Mutational analysis of a nanobody designed against a bacterial DNA-binding protein

The target is a bacterial DNA-binding protein: MDEPKMLDCLNKIRQVLKGMITREQVSDWAEIYVSSDDPEIDDDQVWDMLILLSGIDLKDSPHSYLHCADDLNDWIEKYQ

Starting nanobody, numbered sequentially along the chain: QVQLQESGGGLVQAGGSLRLSCTTSGFVSSIPELSWFRQAPGEEREFVGRINLINNYIRYADSVKGRFTISRDNAKNTFYLQMNSLKTEDTAVYYCAALTRFSKELYWGQGTQVTVSS

Predicted starting complex, target first:
């Protein structure tokens, strides 16, 4: 199957910022790879991004996500 | 398991400085992000700052920008909060927290008290 690329990860973040998909959907997608016994991810930078995305839906209180929109934009900036 | 231990808190006069340390141990290669939070009595826990260990970006709360600086020493697995120009409103218990791939929750240290007297 196709291994996710950095562009796939960045597009997920962009879709969250546009309200097109939820943070929970992105977390569930990333978890497929990061929880696998045999993840076929050869690019270390993609692996690190998948780890961040697996936590994109974490909250620091019942009312707010841990990561604000500025945090998500920072994740994109290094790789775009 | 990731373990976090804060140190460096204490009593300091307004205008003074302190440096807090957070030593990480266990599966530290699994930590993509480290944060500082603080909580004053009767208040909600407040974000202070964080470092993303993947892209090295650092973000601060507006209330501490220009006064606090986050840094780290990879050889010591230690994460620092340098606090300058301290104010009485900075009085709080300061916590470090780690995001890990092993849990959908933050791992928290026990906290270190910072008290700023006028």

All structures and effects on binding described here are predicted by computation, and none has been measured experimentally.

Candidate 1. The nanobody receives Glu33Leu in CDR1 and Tyr57Ser in CDR2. Glu33 lies against target His67 and hydrogen-bonds to it, while Tyr57 rests on target Asp74. The pair is predicted to weaken binding, and the starting design is kept. No reliable binding geometry emerges, so the cost could come from losing the polar group, the ring or both.

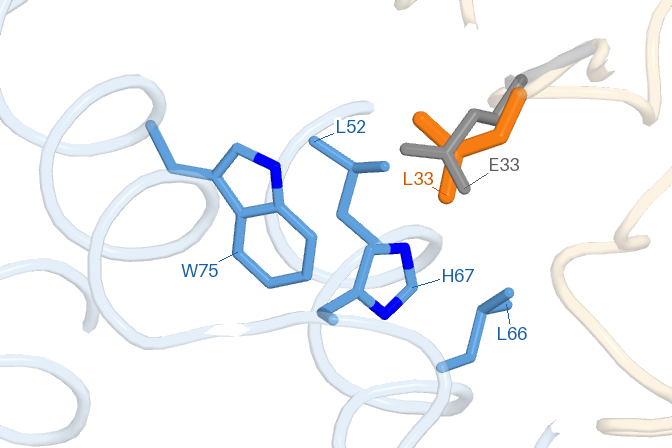
Glu33Leu overlaid on the earlier pose near target Leu66 and His67, with the old side chain gray, the new one orange and target residues blue. Dashes in these pictures mark polar contacts in a single prediction; the text goes by what most predictions agree on, which may be fewer bonds.

Candidate 2. Arg59Tyr replaces a CDR2 arginine that forms salt bridges with target Asp70, Asp71 and Asp74 and a hydrogen bond to the Asp70 backbone. The calculation disfavors the mutation. The new complex is uncertain, but a neutral ring is probably a poor substitute for a positive charge beside this acidic helix.

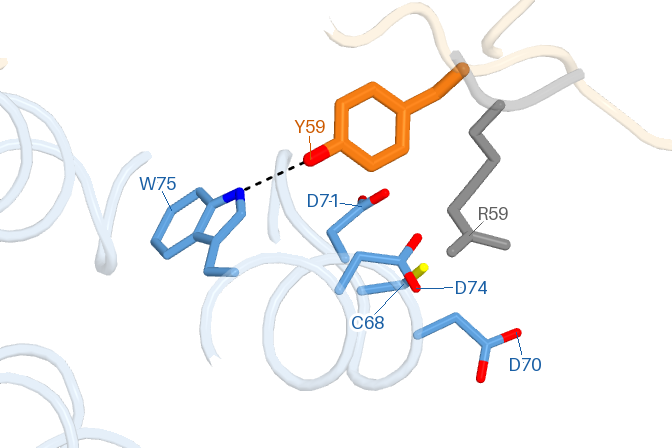
Arg59Tyr beside target Asp70, Asp71 and Asp74.

Candidate 3. Arg101Ile changes a CDR3 residue that leans on target Ile51. It ranks about the same and is not retained. Ile101 only grazes Ile51. Elsewhere, nanobody Tyr57 and Leu106 gain contact with target Lys78 and Asp60, respectively, while nanobody Ile54 loses its backbone hydrogen bond to Lys78. These shifts may offset one another.

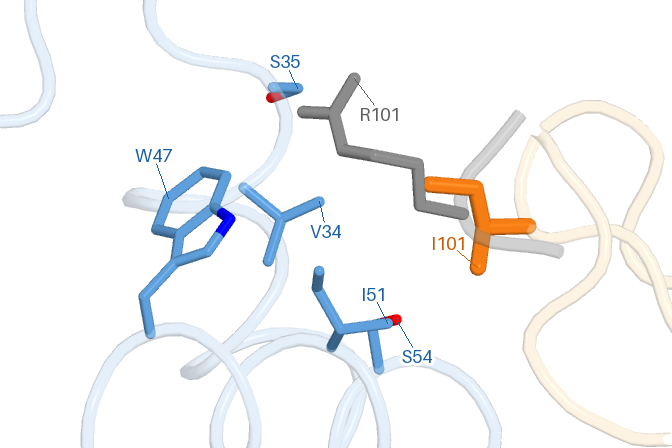
Arg101Ile with target Trp47, Ile51 and Ser54.

Candidate 4. Glu33Leu is made alone, replacing the hydrogen-bond partner of target His67. It ranks worse than the starting design, and the nanobody cannot be placed reliably. This mutation therefore carries a predicted cost even without Tyr57Ser, probably because leucine offers the histidine no polar partner.

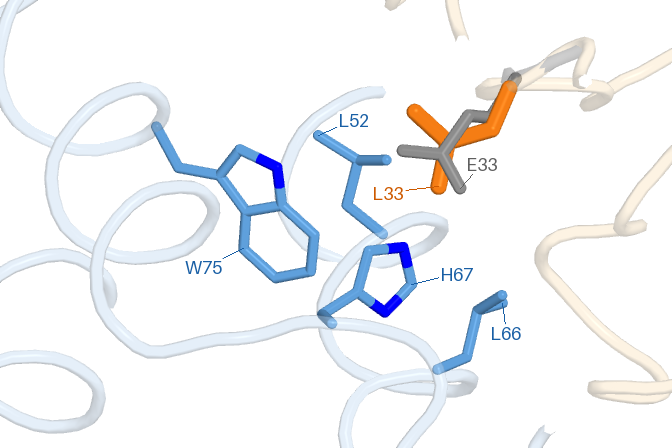
Glu33Leu overlaid on the earlier pose, with target Leu52, Leu66, His67 and Trp75.

Candidate 5. Asn55Leu alters a CDR2 residue that touches target Lys78. The mutation is predicted to strengthen binding greatly, and this becomes the best design so far. Leu55 settles against target Leu52, Trp75 and Tyr79, and nanobody Tyr57 leaves target Asp74 to hydrogen-bond with Asp71 and Trp75. Covering this hydrophobic patch with an aliphatic side chain likely outweighs the losses, which include the backbone hydrogen bond from nanobody Ile54 to target Lys78.

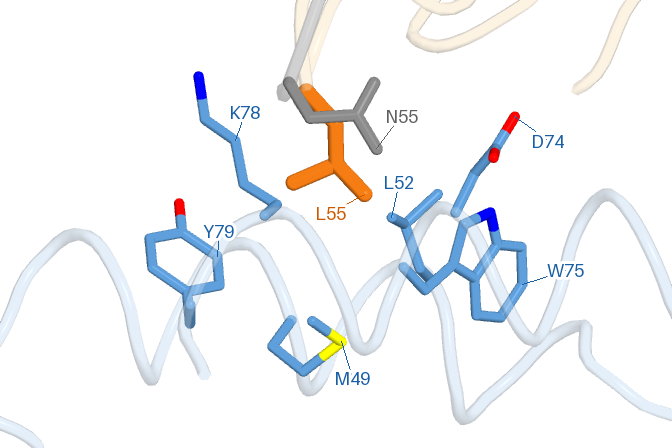
Asn55Leu among target Leu52, Trp75, Lys78 and Tyr79.

Candidate 6. Leu99Gln and Arg101Phe are combined in CDR3, where Leu99 contacts target Leu58 and Leu66 and Arg101 contacts target Ile51. Predicted binding is essentially unchanged, and neither is kept. Gln99 still meets Leu58, Phe101 still meets Ile51, and nanobody Lys104 gains a salt bridge to target Asp28. Both positions may be tolerant, although opposing effects could also cancel.

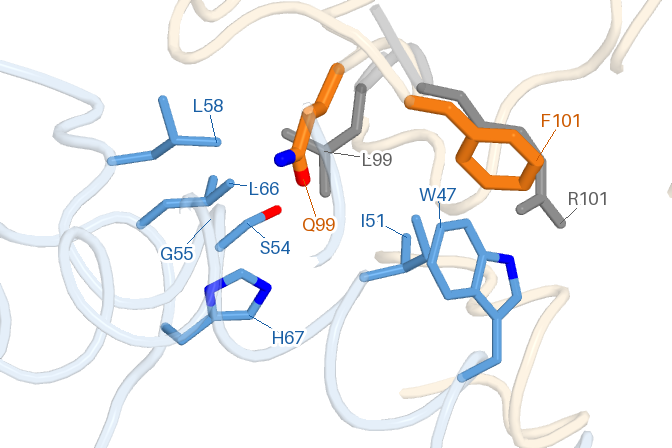
Leu99Gln and Arg101Phe with target Ile51, Leu58 and Leu66.

Candidate 7. Pro32Ile replaces a CDR1 proline that has no stable target contact in the best design so far. The change is computed to be favorable and is carried forward. Ile32 only brushes target Ile51 and Leu52, while nanobody Arg101 gains a salt bridge to target Asp48 and some packing is lost elsewhere. These contacts do not clearly explain the gain; removing proline may let the loop sit more comfortably.

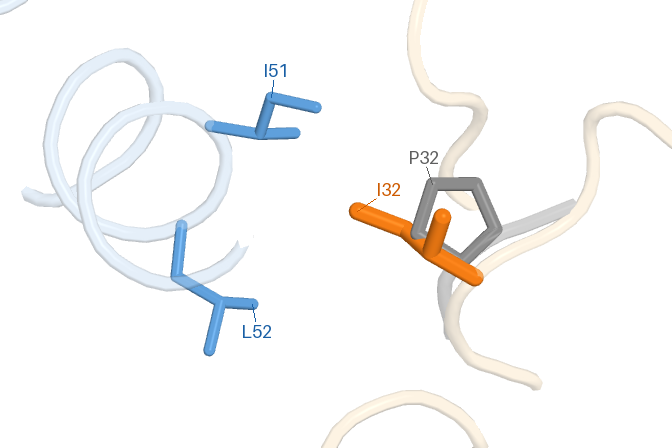
Pro32Ile near target Ile51 and Leu52.

Candidate 8. Tyr57Ile removes a CDR2 ring that rests on target Trp75 and hydrogen-bonds to Asp71 and Trp75. The calculation shows no clear preference, so tyrosine stays. Ile57 contacts target Asp74 instead, and the salt bridge from nanobody Arg101 to target Asp48 disappears. The lost polar interactions apparently add little net value, perhaps because water can satisfy the same groups.

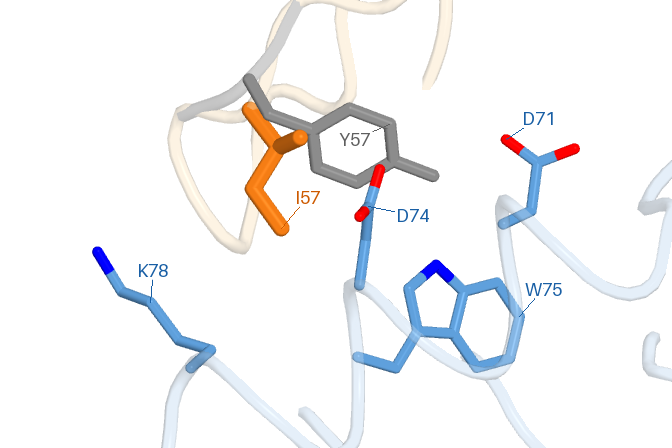
Tyr57Ile with target Asp71, Asp74 and Trp75.

Candidate 9. Tyr57Glu is paired with Lys104Ser in CDR3. Tyr57 hydrogen-bonds to target Asp71 and Trp75, and Lys104 to target Ser27. Together they are predicted to diminish binding and are dropped. Glu57 brings a negative charge close to target Asp74, Ser104 has only marginal contact with target Leu58, and nanobody Arg101 loses its salt bridge. Charge repulsion is a plausible cause, though this candidate does not separate the mutations.

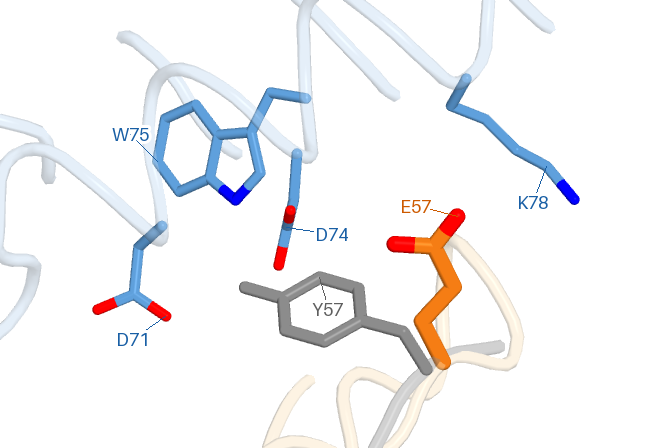
Tyr57Glu beside target Asp71, Asp74, Trp75 and Lys78.

Candidate 10. Leu55Trp and Tyr57Phe are made together in CDR2. Leu55 sits against target Leu52, Trp75 and Tyr79, and Tyr57 bonds to target Asp71 and Trp75. This combination ranks worse. Trp55 keeps the leucine's partners, adds target Met49 and Lys78, and hydrogen-bonds to Tyr79, while Phe57 lies on target Asp74 and Lys78. Broader contact thus brings no predicted benefit. The bulky indole may fit awkwardly, but a cost from Phe57 cannot be excluded.

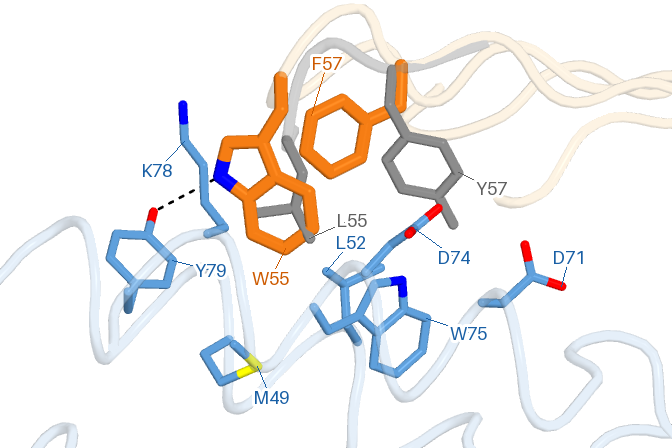
Leu55Trp and Tyr57Phe with target Met49, Leu52, Asp74, Trp75, Lys78 and Tyr79.

Candidate 11. Arg50Leu replaces a CDR2 arginine that forms a salt bridge with target Asp71 and a hydrogen bond to the backbone of target Leu66. It is computed to be unfavorable. Leu50 scarcely reaches target His67 and Asp71. Nanobody Arg59 takes over the bond to Leu66, but this apparently cannot make up for the length and charge lost at position 50.

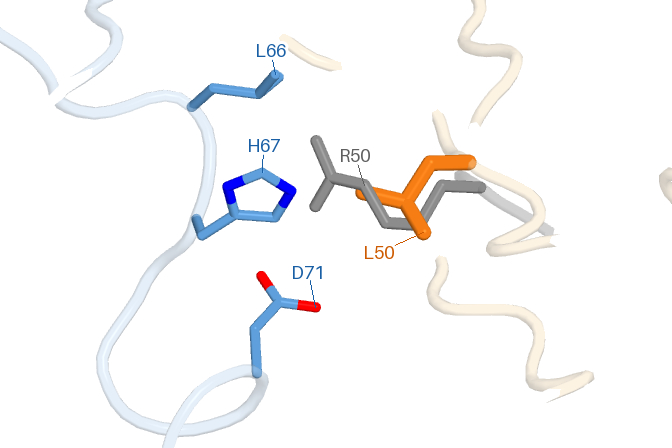
Arg50Leu near target Leu66, His67 and Asp71.

Candidate 12. Ile54Leu and Tyr57Ile are combined in CDR2. Ile54 touches target Asp48 and Leu52, and Tyr57 hydrogen-bonds to target Asp71 and Trp75. The pair is predicted to boost binding, and both enter the best design so far. Leu54 extends its contacts to target Ile51, and Ile57 rests on target Asp74. Because Tyr57Ile alone is neutral on the same background, the gain likely depends on Leu54, whose different branching may fit the helix surface better.

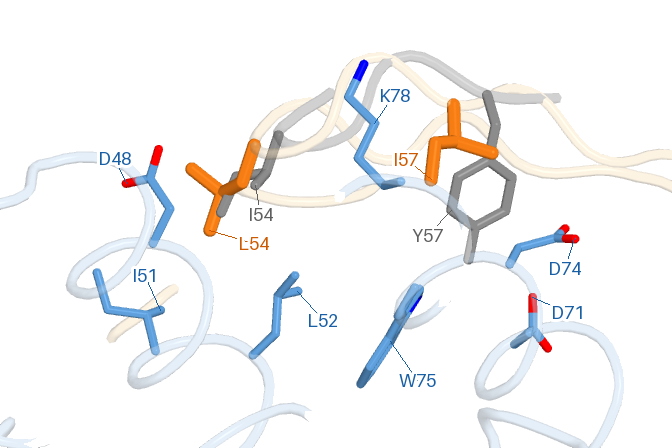
Ile54Leu and Tyr57Ile with target Asp48, Ile51, Leu52 and Asp74.

Candidate 13. Glu33Gln removes the charge from the CDR1 residue that hydrogen-bonds to target His67. The mutation is computed to be neutral, and glutamate is kept. Gln33 preserves both the bond and the packing against His67. Set beside the leucine result, this suggests that hydrogen bonding matters more here than negative charge.

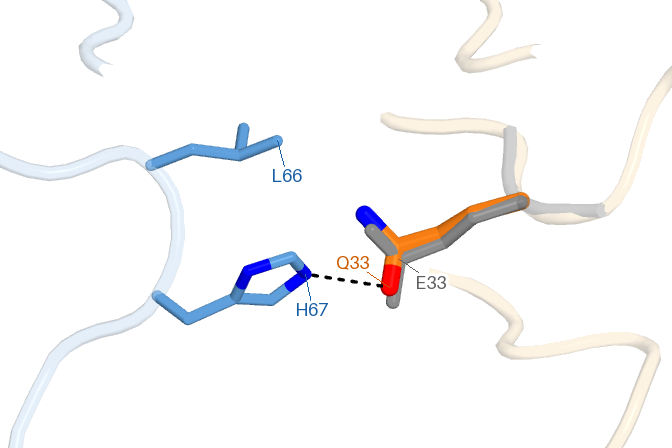
Glu33Gln beside target Leu66 and His67.

Candidate 14. Lys104Ser, now alone, shortens a CDR3 residue that hydrogen-bonds to target Ser27 and the backbone of target Ser54. The ranking hardly moves, and lysine stays. Ser104 loses both bonds and merely skims target Leu58, so the bonds seem dispensable. This points toward Tyr57Glu as the liability in candidate 9, although the backgrounds differ.

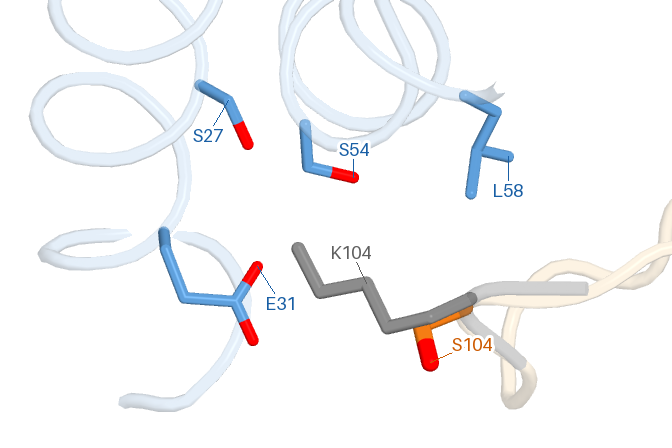
Lys104Ser with target Ser27, Ser54 and Leu58.

Candidate 15. Arg101Gln changes the CDR3 residue lying against target Ile51. It is predicted to leave binding about the same and is not adopted. Gln101 makes only glancing contact with Ile51. As with isoleucine earlier, losing the charge and loosening the contact cost little, suggesting that this position is peripheral.

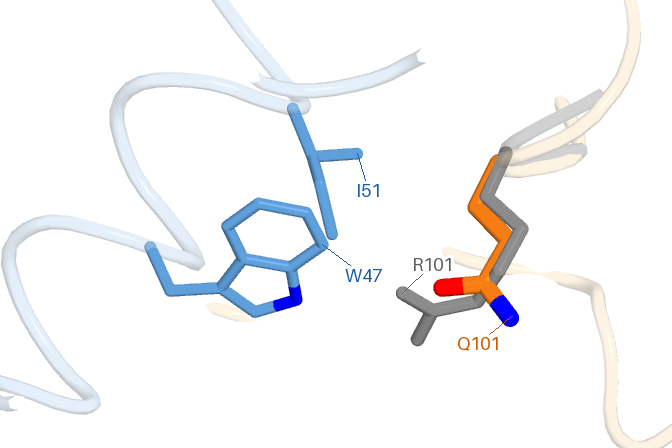
Arg101Gln near target Trp47 and Ile51.

Candidate 16. Asn52Phe enlarges a nanobody CDR2 residue that contacts target Leu52. The mutation is disfavored by the calculation. Phe52 lies against target His67, Asp71 and Trp75, while nanobody framework residue Phe37 loses contact with target Leu66. Nanobody Lys104 also trades its hydrogen bonds for a salt bridge to target Glu31. Such scattered changes suggest that the ring shifts how the nanobody is seated.

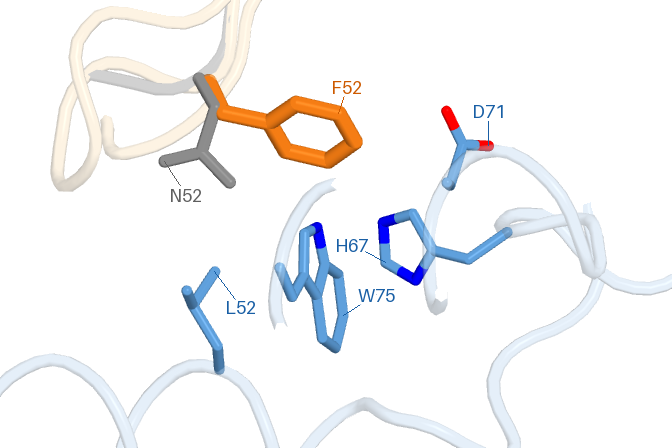
Asn52Phe among target Leu52, His67, Asp71 and Trp75.

Candidate 17. Leu55Thr in CDR2 accompanies Leu106Tyr in CDR3. The Leu55 side chain contacts target Met49, Leu52, Trp75 and Tyr79, and Leu106 contacts target Asp60 and Leu66. The pair is predicted to weaken binding greatly. Thr55 retains only Tyr79 and a backbone hydrogen bond to target Lys78, while Tyr106 moves to target Leu58 and bonds to the Lys59 backbone. Uncovering the hydrophobic patch is a likely cost, consistent with candidate 5, but Tyr106 may contribute.

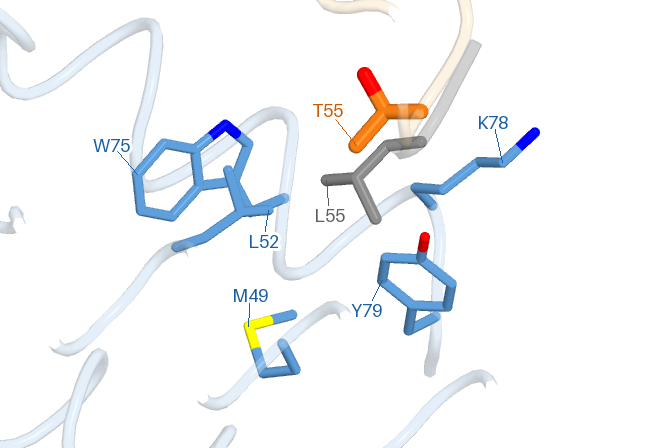
Leu55Thr with target Met49, Leu52, Trp75 and Tyr79.

Candidate 18. Arg59Tyr is combined with Leu106Asp. Arg59 touches target Asp70 and forms a salt bridge with Asp71, while Leu106 lies on target Asp60 and Leu66. This candidate ranks far worse, and its binding geometry is unresolved. Arg59Tyr is already unfavorable alone in the starting design, and placing a carboxylate near Asp60 and the nonpolar Leu66 may add a further penalty.

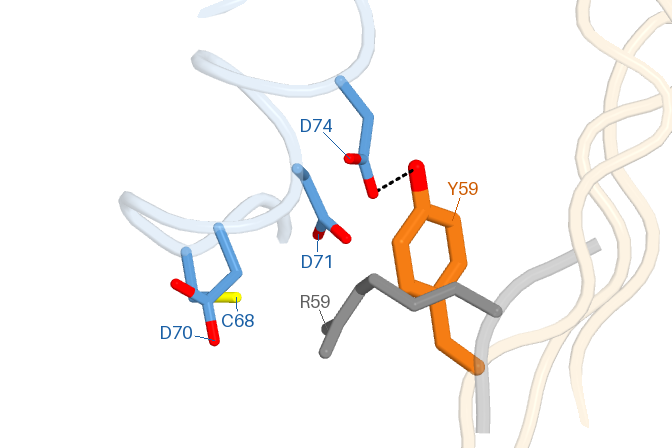
Arg59Tyr near target Cys68, Asp70, Asp71 and Asp74.

Candidate 19. Leu54Lys is combined with Leu106Phe. Leu54 contacts target Asp48, Ile51 and Leu52, and Leu106 contacts target Asp60 and Leu66. The calculation strongly disfavors the pair. Lys54 forms a salt bridge with Asp48 but gives up Ile51 and Leu52, and Phe106 keeps only Leu66. The new ion pair probably cannot repay the lost packing, though each mutation's share is unknown.

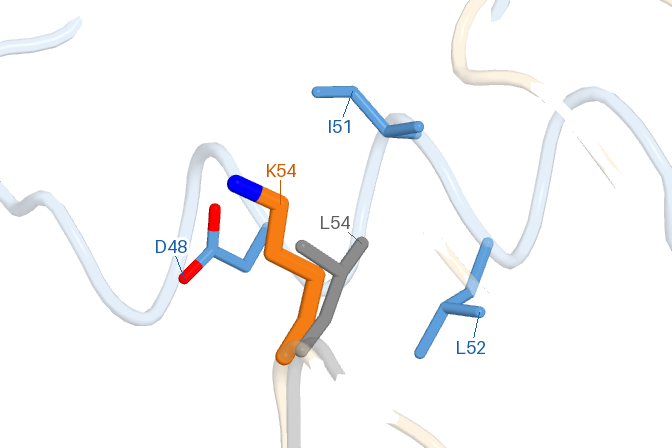
Leu54Lys beside target Asp48, Ile51 and Leu52.

The best design overall is candidate 12, which carries Pro32Ile, Ile54Leu, Asn55Leu and Tyr57Ile. It ranks far better than the starting nanobody, and its interface is modelled with confidence.

Final sequence: QVQLQESGGGLVQAGGSLRLSCTTSGFVSSIIELSWFRQAPGEEREFVGRINLLLNIIRYADSVKGRFTISRDNAKNTFYLQMNSLKTEDTAVYYCAALTRFSKELYWGQGTQVTVSS

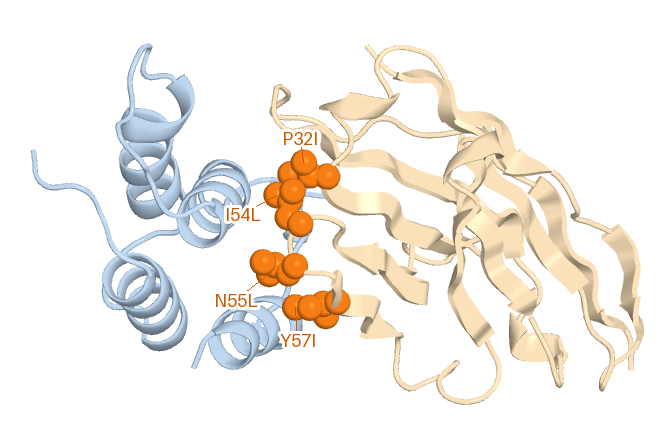
The whole final complex, with the target pale blue, the nanobody pale orange and the side chains that differ from the start as orange spheres.

Against this target, the predictions favor a binder that covers the hydrophobic surface of Met49, Ile51, Leu52, Trp75 and Tyr79 with medium-sized aliphatic side chains. Leucine at nanobody position 55 gives the largest predicted gain, with further benefit from leucine at 54 and isoleucine at 32. Beside this patch, the calculations favor arginines at 50 and 59 facing the acidic region around target Asp71, and a hydrogen-bonding glutamate or glutamine at 33 for target His67. Leucine at 106, against target Asp60 and Leu66, is the prudent choice, although it is only ever changed alongside other mutations. Nanobody positions 101 and 104 appear tolerant, and 57 accepts tyrosine or isoleucine.

The predictions argue against leucine at nanobody position 33 or 50, tyrosine at 59 and phenylalanine at 52. With less certainty, because the evidence comes from paired mutations, they also discourage glutamate at 57, lysine at 54, and threonine or tryptophan at 55. An added hydrogen bond or salt bridge does not by itself improve predicted binding, which appears to depend more on how well the CDR2 side chains fit the target's helices.